The starting design is a 114-residue nanobody that sits against strands and loops of a plasmid maintenance system killer protein from an unclassified Mesorhizobium. All structures and binding effects here are a computational model's plausible estimates, not measurements.

Target: MLTYFSYQRLSSSMKVRFARKIDALVETDQANSTGLPAGVIASARTKLQFIRGARDERDLRQWTSLHFKRLKGDTNECSIRLNDQYRMHFTLDSSCQPNEIEVTFIGDPH

Starting nanobody, numbered sequentially along the chain: QVQLVESGGGLVQVGGSLRLSCVVSGSVSNILVMGWYRQAPGKRREMVADIFDDGSTDYAGSVKGRFTISRDNAKKTSYLQMNNVKPEDTGVYYCRLVTSAAYWGQGTQVTVSS

Modelled complex:
């Protein structure tokens, strides 16, 4: 039997997928193949772990160090900050339960 | 504006075959993923197949070996070839497109009859 806390996490956790297979490597032992700096990889892993445990967009907005924002008003394009230069962009589909995220870009958009 | 139009749905006998098409219209660039989802009555929408811009594919376990996704980049079209269909394949099939954003079609009904 799952504990109450574990049960709540499993039933409300966001689903994360990757639109580019190279970006999916960030959470694996092949992360250096992404070409991302080690600090960026570490930041992405930490923030993806939080995202996988989040229930919805409100949880993402409450973690201020993410700097979560929607990029284009009515679209489902979203961004979080990895460091001063690097961002992670993803789509957010809140019509699904659990909510679904698809990472579309990890890099420096500047 | 981007629109996704599914076609090819309909009635198919158990063990039969059906081919779905999804045409992307409008100005779109950097298509990362074209995919298909389905939703049966009373069930959640589930992923069926994805095809990535490098040509690689991913399938739900329930359809592996029976369904094949493909894409024609020149026509901005994805195809879902459904072979050896089963009653549990019945549902509304939705086309999905991922660029910097995600887009959905309106859906096409597939009904598997005995």
């Amino acid at each position: 039997m799952l504990t109450y806390f574990s049960y709540q996490r499993l039933s409300s956790s966001m689903k994360v997928r990757f639109a580019r297979k190279i970006d999916a490597l960030v959470e694996t032992d092949q992360a250096n193949s992404t070409g991302l700096p080690a600090g960026v990889i570490a930041s992405a892993r930490t923030k993806l772990q939080f995202i996988r445990g989040a229930r919805d967009e409100r949880d993402l907005r409450q973690w201020t160090s993410l700097h979560f924002k929607r990029l284009k008003g009515d679209t489902n394009e979203c961004s979080i900050r990895l460091n001063d230069q690097y961002r992670m962009h993803f789509t957010l589909d809140s019509s699904c339960q659990p909510n679904e995220i698809e990472v579309t870009f990890i890099g420096d958009p500047h | 504006q981007v629109q996704l139009v599914e076609s090819g749905g309909g009635l198919v006998q158990v063990g039969g075959s059906l081919r779905l098409s999804c045409v992307v219209s409008g100005s779109v660039s950097n298509i990362l993923v074209m995919g298909w989802y389905r939703q049966a009555p009373g069930k959640r929408r589930e992923m069926v197949a994805d095809i990535f811009d490098d040509g690689s594919t991913d399938y739900a376990g329930s359809v592996k070996g029976r369904f094949t996704i493909s894409r024609d980049n020149a026509k901005k079209t994805s195809y879902l070839q459904m072979n050896n269909v089963k009653p549990e394949d019945t549902g509304v099939y939705y086309c999905r497109l991922v660029t910097s954003a995600a887009y959905w079609g309106q859906g096409t009904q597939v009904t598997v009859s005995s």

The binder's Leu32 and Val33 (CDR1) and Phe52 (CDR2) gather around target Ala19, while CDR3 meets target Asn76, Glu77, Thr91 and Glu102. In the framework, Tyr37 hydrogen-bonds to target Arg17 and Glu100, and Arg44 to the backbone of target Gln97. Every swap is made in the best binder so far, called the reference.

The p.Val33Leu variant is assessed first, and its predicted binding is far weaker than that of the reference. Val33 rests against target Ala19, whereas the variant cannot be placed reliably, suggesting little room for a longer side chain.

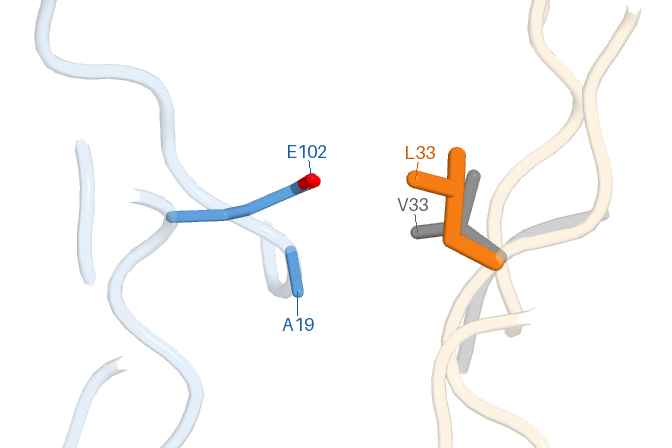
Overlay of p.Val33Leu on the reference pose, with the old side chain gray, the new one orange, and target Ala19 and Glu102 blue. Throughout, dashed lines are the polar contacts of just the one model drawn; the description keeps to bonds found in a majority of the models.

Given p.Asp50Gln and p.Ser100Met, the variant is expected to fall far short of the reference. Asp50 in CDR2 forms a salt bridge with target Arg17, and Ser100 in CDR3 hydrogen-bonds to target Glu77. No dependable pose emerges, and losing either the charge or the hydroxyl could be responsible.

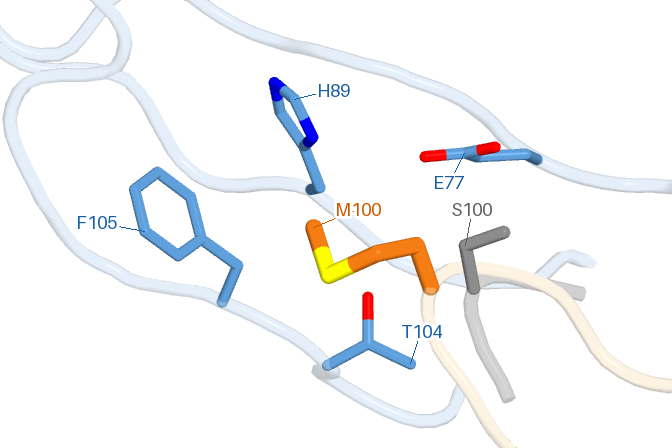
Swap p.Ser100Met with target Glu77, His89, Thr104 and Phe105.

Against the target, p.Ala101Arg makes for a much worse predicted binder. This CDR3 residue trades contact with target Glu77 for Thr75. Arginine forms no salt bridge with the glutamate, so its bulk may bring no compensating benefit.

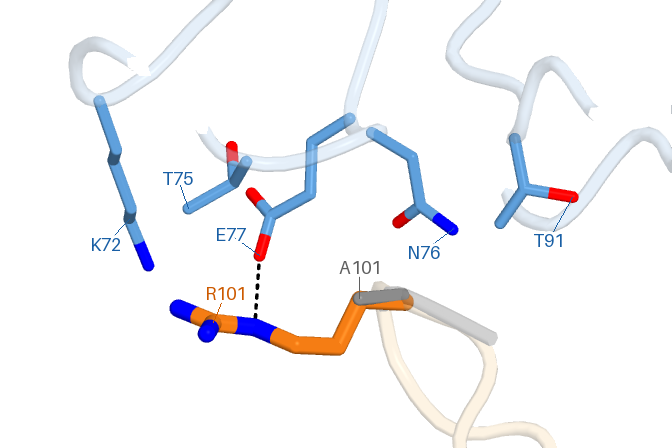
Swap p.Ala101Arg with target Thr75, Asn76 and Glu77.

After p.Arg96Lys and p.Ala102Gly in CDR3, the computed affinity is higher. Arg96 pairs with target Glu102 but lies near the positive target Arg17. Lysine keeps that pairing, avoids the like-charge approach and adds a salt bridge to target Asp93. Gly102 retains the backbone hydrogen bond to target Asn76 but gives up packing against target Thr91. Elsewhere, binder Met47 and Trp104 gain contact with target Arg17 and Cys96, respectively. Better charge matching is a plausible cause, although the swaps are not separated. Both carry forward.

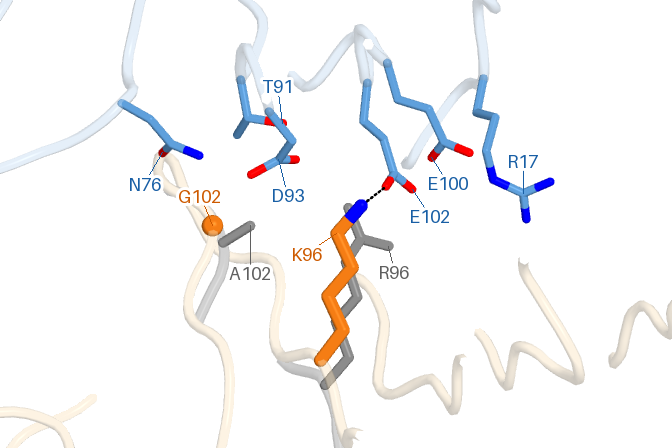
Swaps p.Arg96Lys and p.Ala102Gly with target Arg17, Asn76, Thr91, Asp93 and Glu102.

The predicted consequence of p.Lys96Arg with p.Ala101Gly is greatly weakened binding. In the reference, Lys96 bridges target Asp93 and Glu102, and Ala101 now touches target Thr75. The variant has no trustworthy placement, perhaps because arginine restores repulsion or consecutive glycines loosen CDR3.

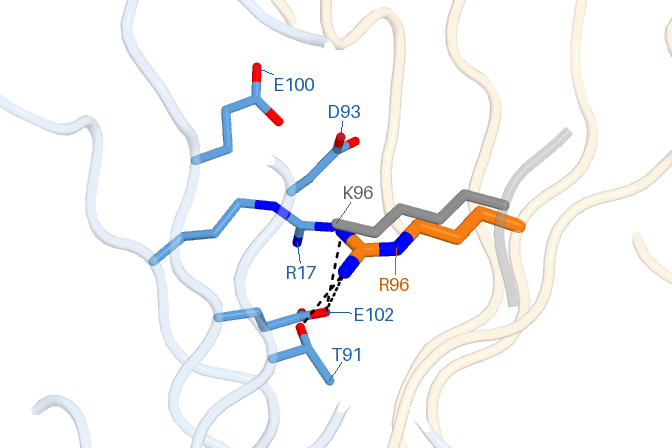
Swap p.Lys96Arg with target Arg17, Asp93 and Glu102.

The binder bearing p.Leu32Lys is predicted to stick far less well than the reference. Leu32 nestles against target Ala19, Arg20 and Thr104. Lysine leaves the pose uncertain, possibly because it replaces a branched nonpolar group with a positive charge beside that arginine.

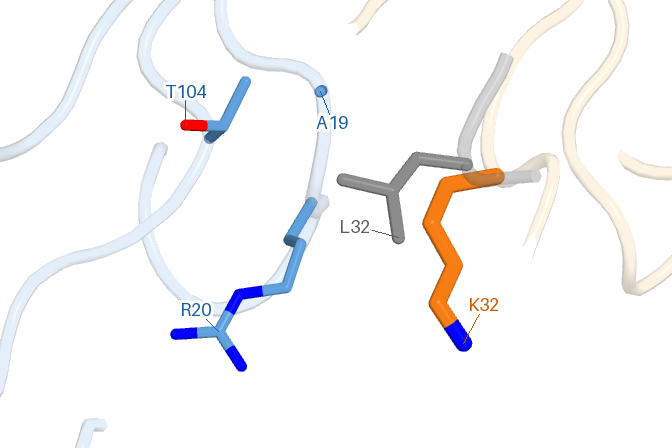
Overlay of p.Leu32Lys on the reference pose, with target Ala19, Arg20 and Thr104.

For the p.Gly102Leu variant, modelled binding is far stronger than that of the reference. The backbone still bonds to target Asn76, and the new side chain lies against target Thr91 and Asp93. Binder Arg45 gains a salt bridge to that aspartate as binder Trp104 loses its contacts there. Binder Ala101 regains target Glu77, and binder Tyr37 loses packing against target Glu100. Leucine probably fills space that glycine leaves empty and may steady the loop. This variant becomes the reference.

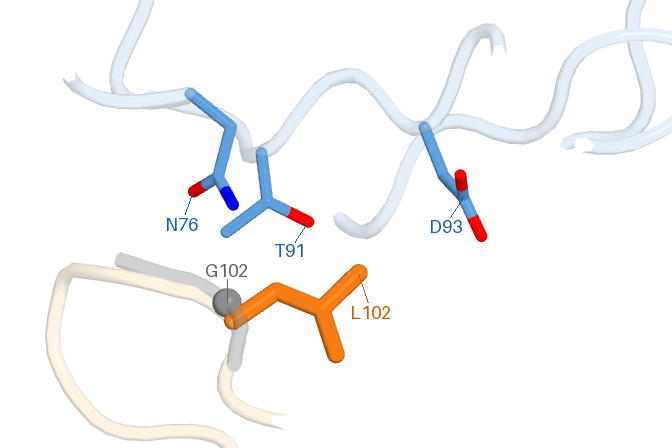
Swap p.Gly102Leu with target Asn76, Thr91 and Asp93.

With p.Ser56Glu and p.Ser100Asn, the variant is expected to trail the reference by a wide margin. Ser56 in CDR2 only grazes target Lys21, as Ser100 now does target Glu77, Thr91 and Thr104. The variant cannot be positioned with confidence, which these light contacts do not explain.

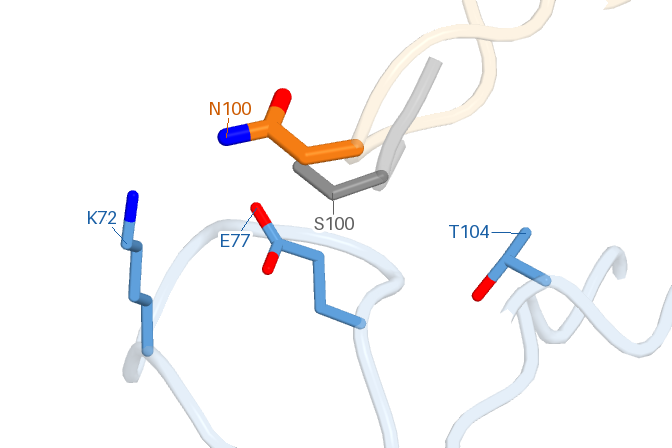
Overlay of p.Ser100Asn on the reference pose, with target Lys72, Glu77 and Thr104.

Together, p.Lys96Glu and p.Thr99Phe make for a much poorer predicted binder. Lys96 pairs with target Glu102, while Thr99 in CDR3 merely brushes target Thr104. No reliable complex results. Charge reversal probably creates repulsion, but the bulky ring may also contribute.

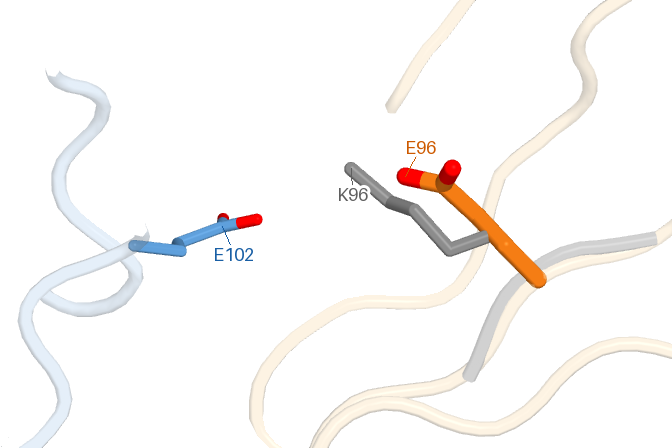
Overlay of p.Lys96Glu on the reference pose, with target Glu102.

After p.Leu32Pro, the computed affinity is far lower, and the pose is unresolved. Proline probably cannot reproduce leucine's reach across target Ala19, Arg20 and Thr104, and it may distort CDR1.

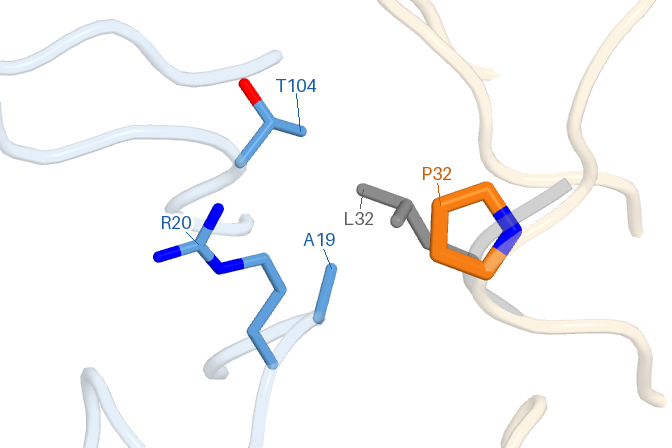
Overlay of p.Leu32Pro on the reference pose, with target Ala19, Arg20 and Thr104.

The modelled result of p.Phe52Met with p.Ser56Tyr is sharply weakened binding. Phe52 lies against target Ala19 and Lys21, and Ser56 skims the same lysine. The variant finds no convincing fit, which could reflect the lost ring at 52, the added bulk at 56, or both.

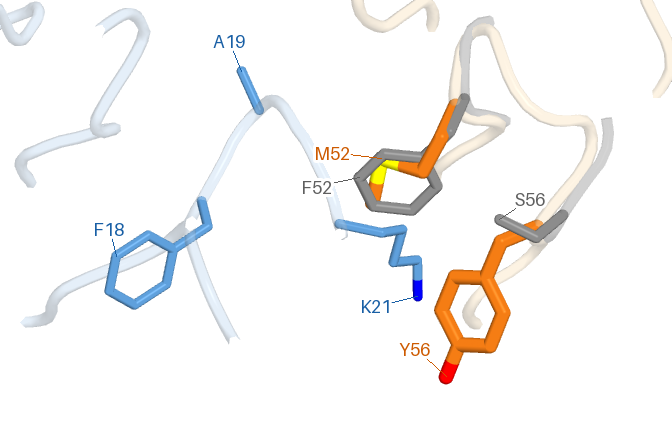
Overlay of p.Phe52Met and p.Ser56Tyr on the reference pose, with target Phe18, Ala19 and Lys21.

The binder carrying p.Ala101Tyr is expected to hold the target far less well than the reference. Like arginine earlier, tyrosine contacts target Thr75 instead of Glu77. The shared result of such different side chains suggests that size is the problem.

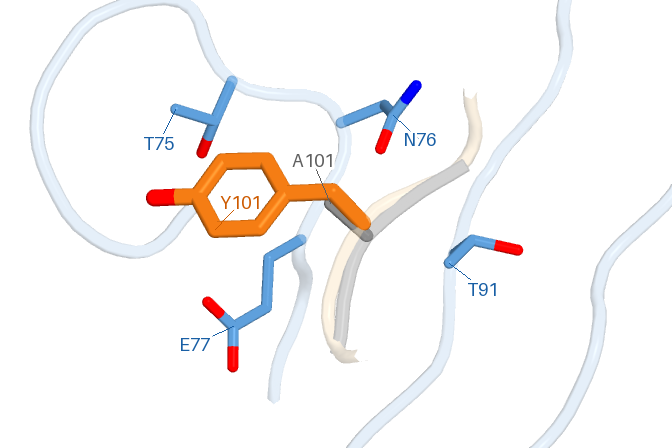
Swap p.Ala101Tyr with target Thr75, Asn76, Glu77 and Thr91.

Next is the p.Phe52Leu variant, whose predicted binding is far weaker than that of the reference. Leucine is still hydrophobic, yet it yields no dependable pose. The surface at target Ala19 and Lys21 appears to need a broad, flat ring.

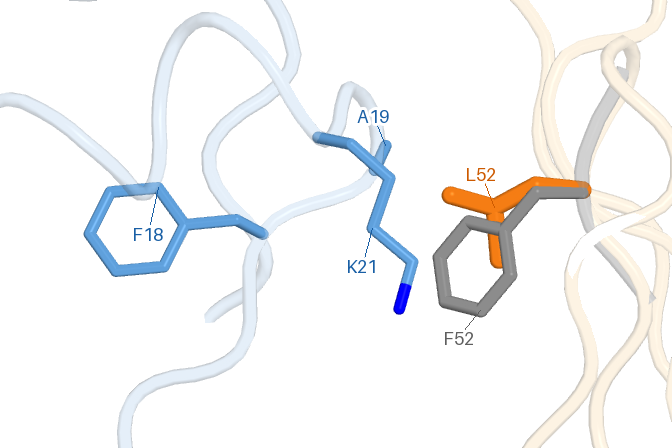
Overlay of p.Phe52Leu on the reference pose, with target Phe18, Ala19 and Lys21.

Given p.Leu32Ile and p.Ser100Asp, the variant is expected to fall far below the reference, and its placement is uncertain. Isoleucine branches nearer the backbone and may fit target Ala19, Arg20 and Thr104 poorly, while aspartate may repel target Glu77. Neither effect is isolated.

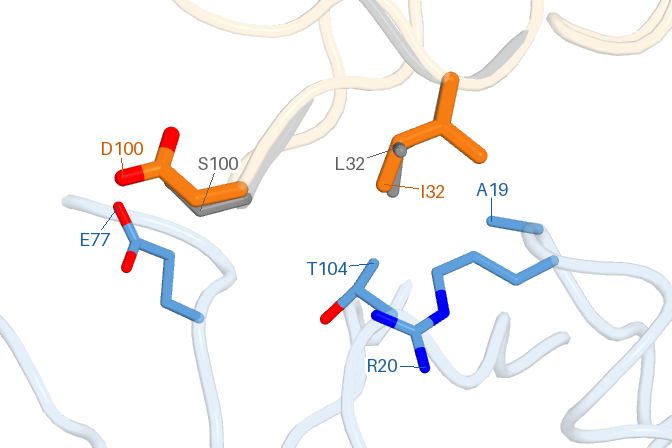
Overlay of p.Leu32Ile and p.Ser100Asp on the reference pose, with target Ala19, Arg20, Glu77 and Thr104.

Against the target, p.Ser100His makes for a worse predicted binder. Histidine presses against target Glu77, which serine only grazes, and binder Tyr37 regains packing with target Glu100. However, binder Ala101 loses target Glu77, and binder Arg45 loses its salt bridge to target Asp93 and hydrogen bond to target Ser95. These losses seem to outweigh the gains.

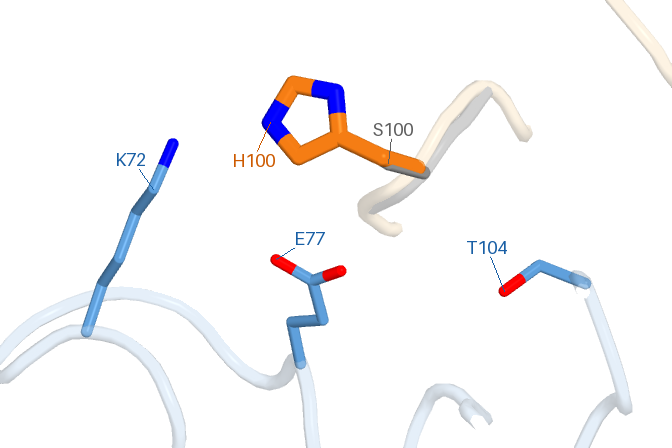
Swap p.Ser100His with target Lys72, Glu77 and Thr104.

After p.Leu32Val, the modelled affinity is much lower, with no reliable pose. Valine is probably too short to cover target Ala19, Arg20 and Thr104, suggesting that nonpolar character alone is insufficient.

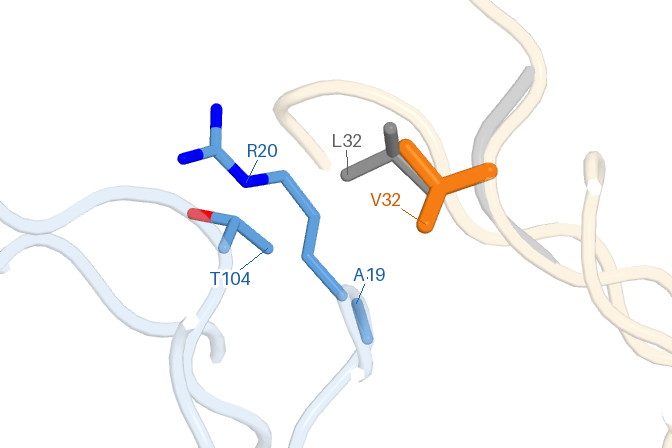
Overlay of p.Leu32Val on the reference pose, with target Ala19, Arg20 and Thr104.

The predicted consequence of p.Phe52Tyr is roughly preserved binding. Tyrosine keeps the packing against target Ala19 and Lys21, consistent with a preference for an aromatic ring. Binder Asp58 gains a salt bridge to that lysine without clear net benefit, and the reference keeps Phe52.

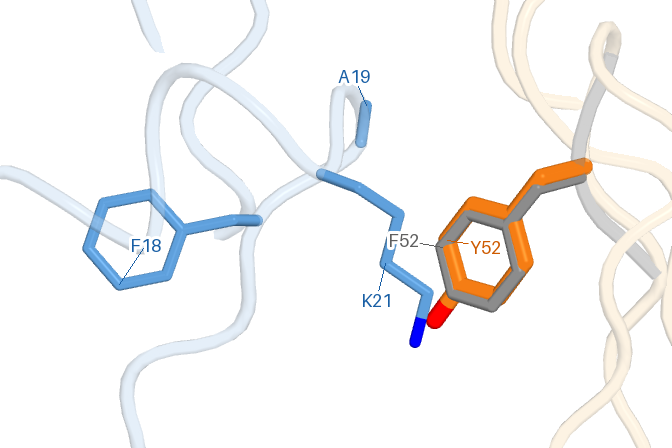
Swap p.Phe52Tyr with target Phe18, Ala19 and Lys21.

The binder bearing p.Val98Tyr is predicted to stick much less well than the reference. Val98 in CDR3 rests against target Glu102. The variant has no well-defined placement, plausibly because the large ring crowds the interface.

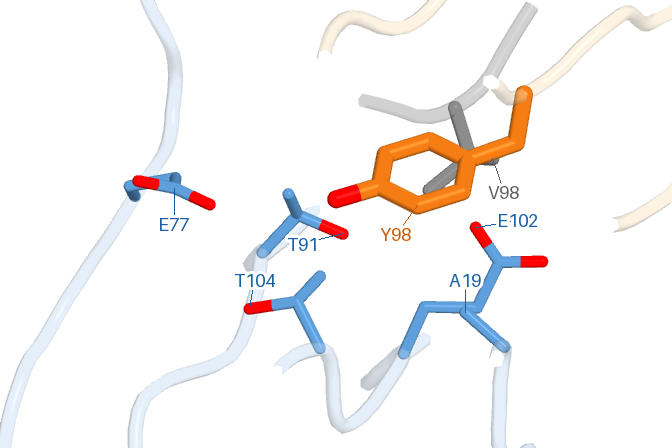
Swap p.Val98Tyr with target Ala19, Glu77, Thr91, Glu102 and Thr104.

For the p.Thr99Ile variant, computed binding is far weaker than that of the reference. Both side chains make only glancing contact with target Thr104, so the contacts do not explain the drop.

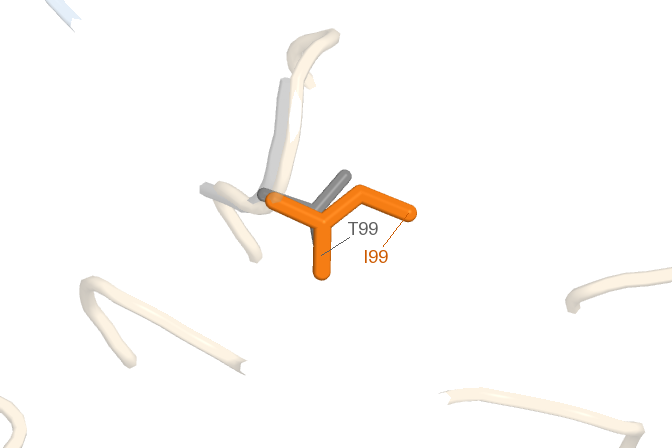
Swap p.Thr99Ile, with no target residue near enough to be drawn.

The best design overall carries p.Arg96Lys and p.Ala102Leu relative to the start. It is predicted to bind far better than the starting nanobody, with a confidently modelled interface.

Final nanobody: QVQLVESGGGLVQVGGSLRLSCVVSGSVSNILVMGWYRQAPGKRREMVADIFDDGSTDYAGSVKGRFTISRDNAKKTSYLQMNNVKPEDTGVYYCKLVTSALYWGQGTQVTVSS

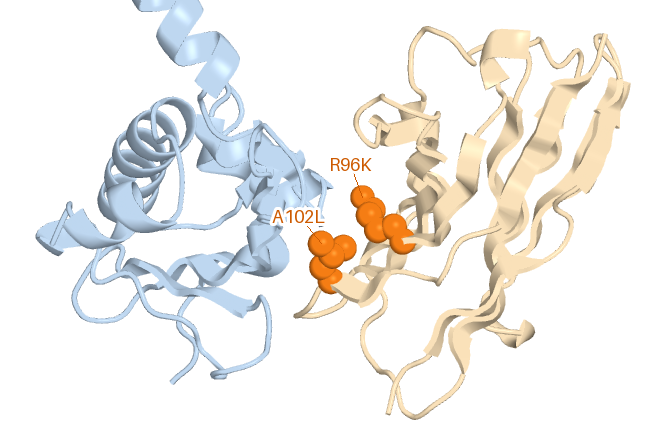
The final complex, with the target pale blue, the binder pale orange, and binder Lys96 and Leu102 as orange spheres.

The predictions favor a binder that covers target Ala19 and its neighbors with leucine at 32, valine at 33 and phenylalanine or tyrosine at 52. In CDR3 they favor lysine at 96 and compact valine at 98 against target Glu102, and leucine at 102 over target Thr91 and Asp93, with its backbone bonded to target Asn76. Framework Tyr37, Arg44 and Arg45 supply polar contacts, the last pairing with target Asp93. Thr99 and Ser100 are best retained despite their light contacts. The predictions disfavor added bulk at binder positions 33, 98, 100 and 101, loss of the ring at 52, and reshaping of Leu32, even with another nonpolar residue. Acidic residues facing target Glu77 or Glu102 also look unfavorable, although that evidence comes only from paired swaps.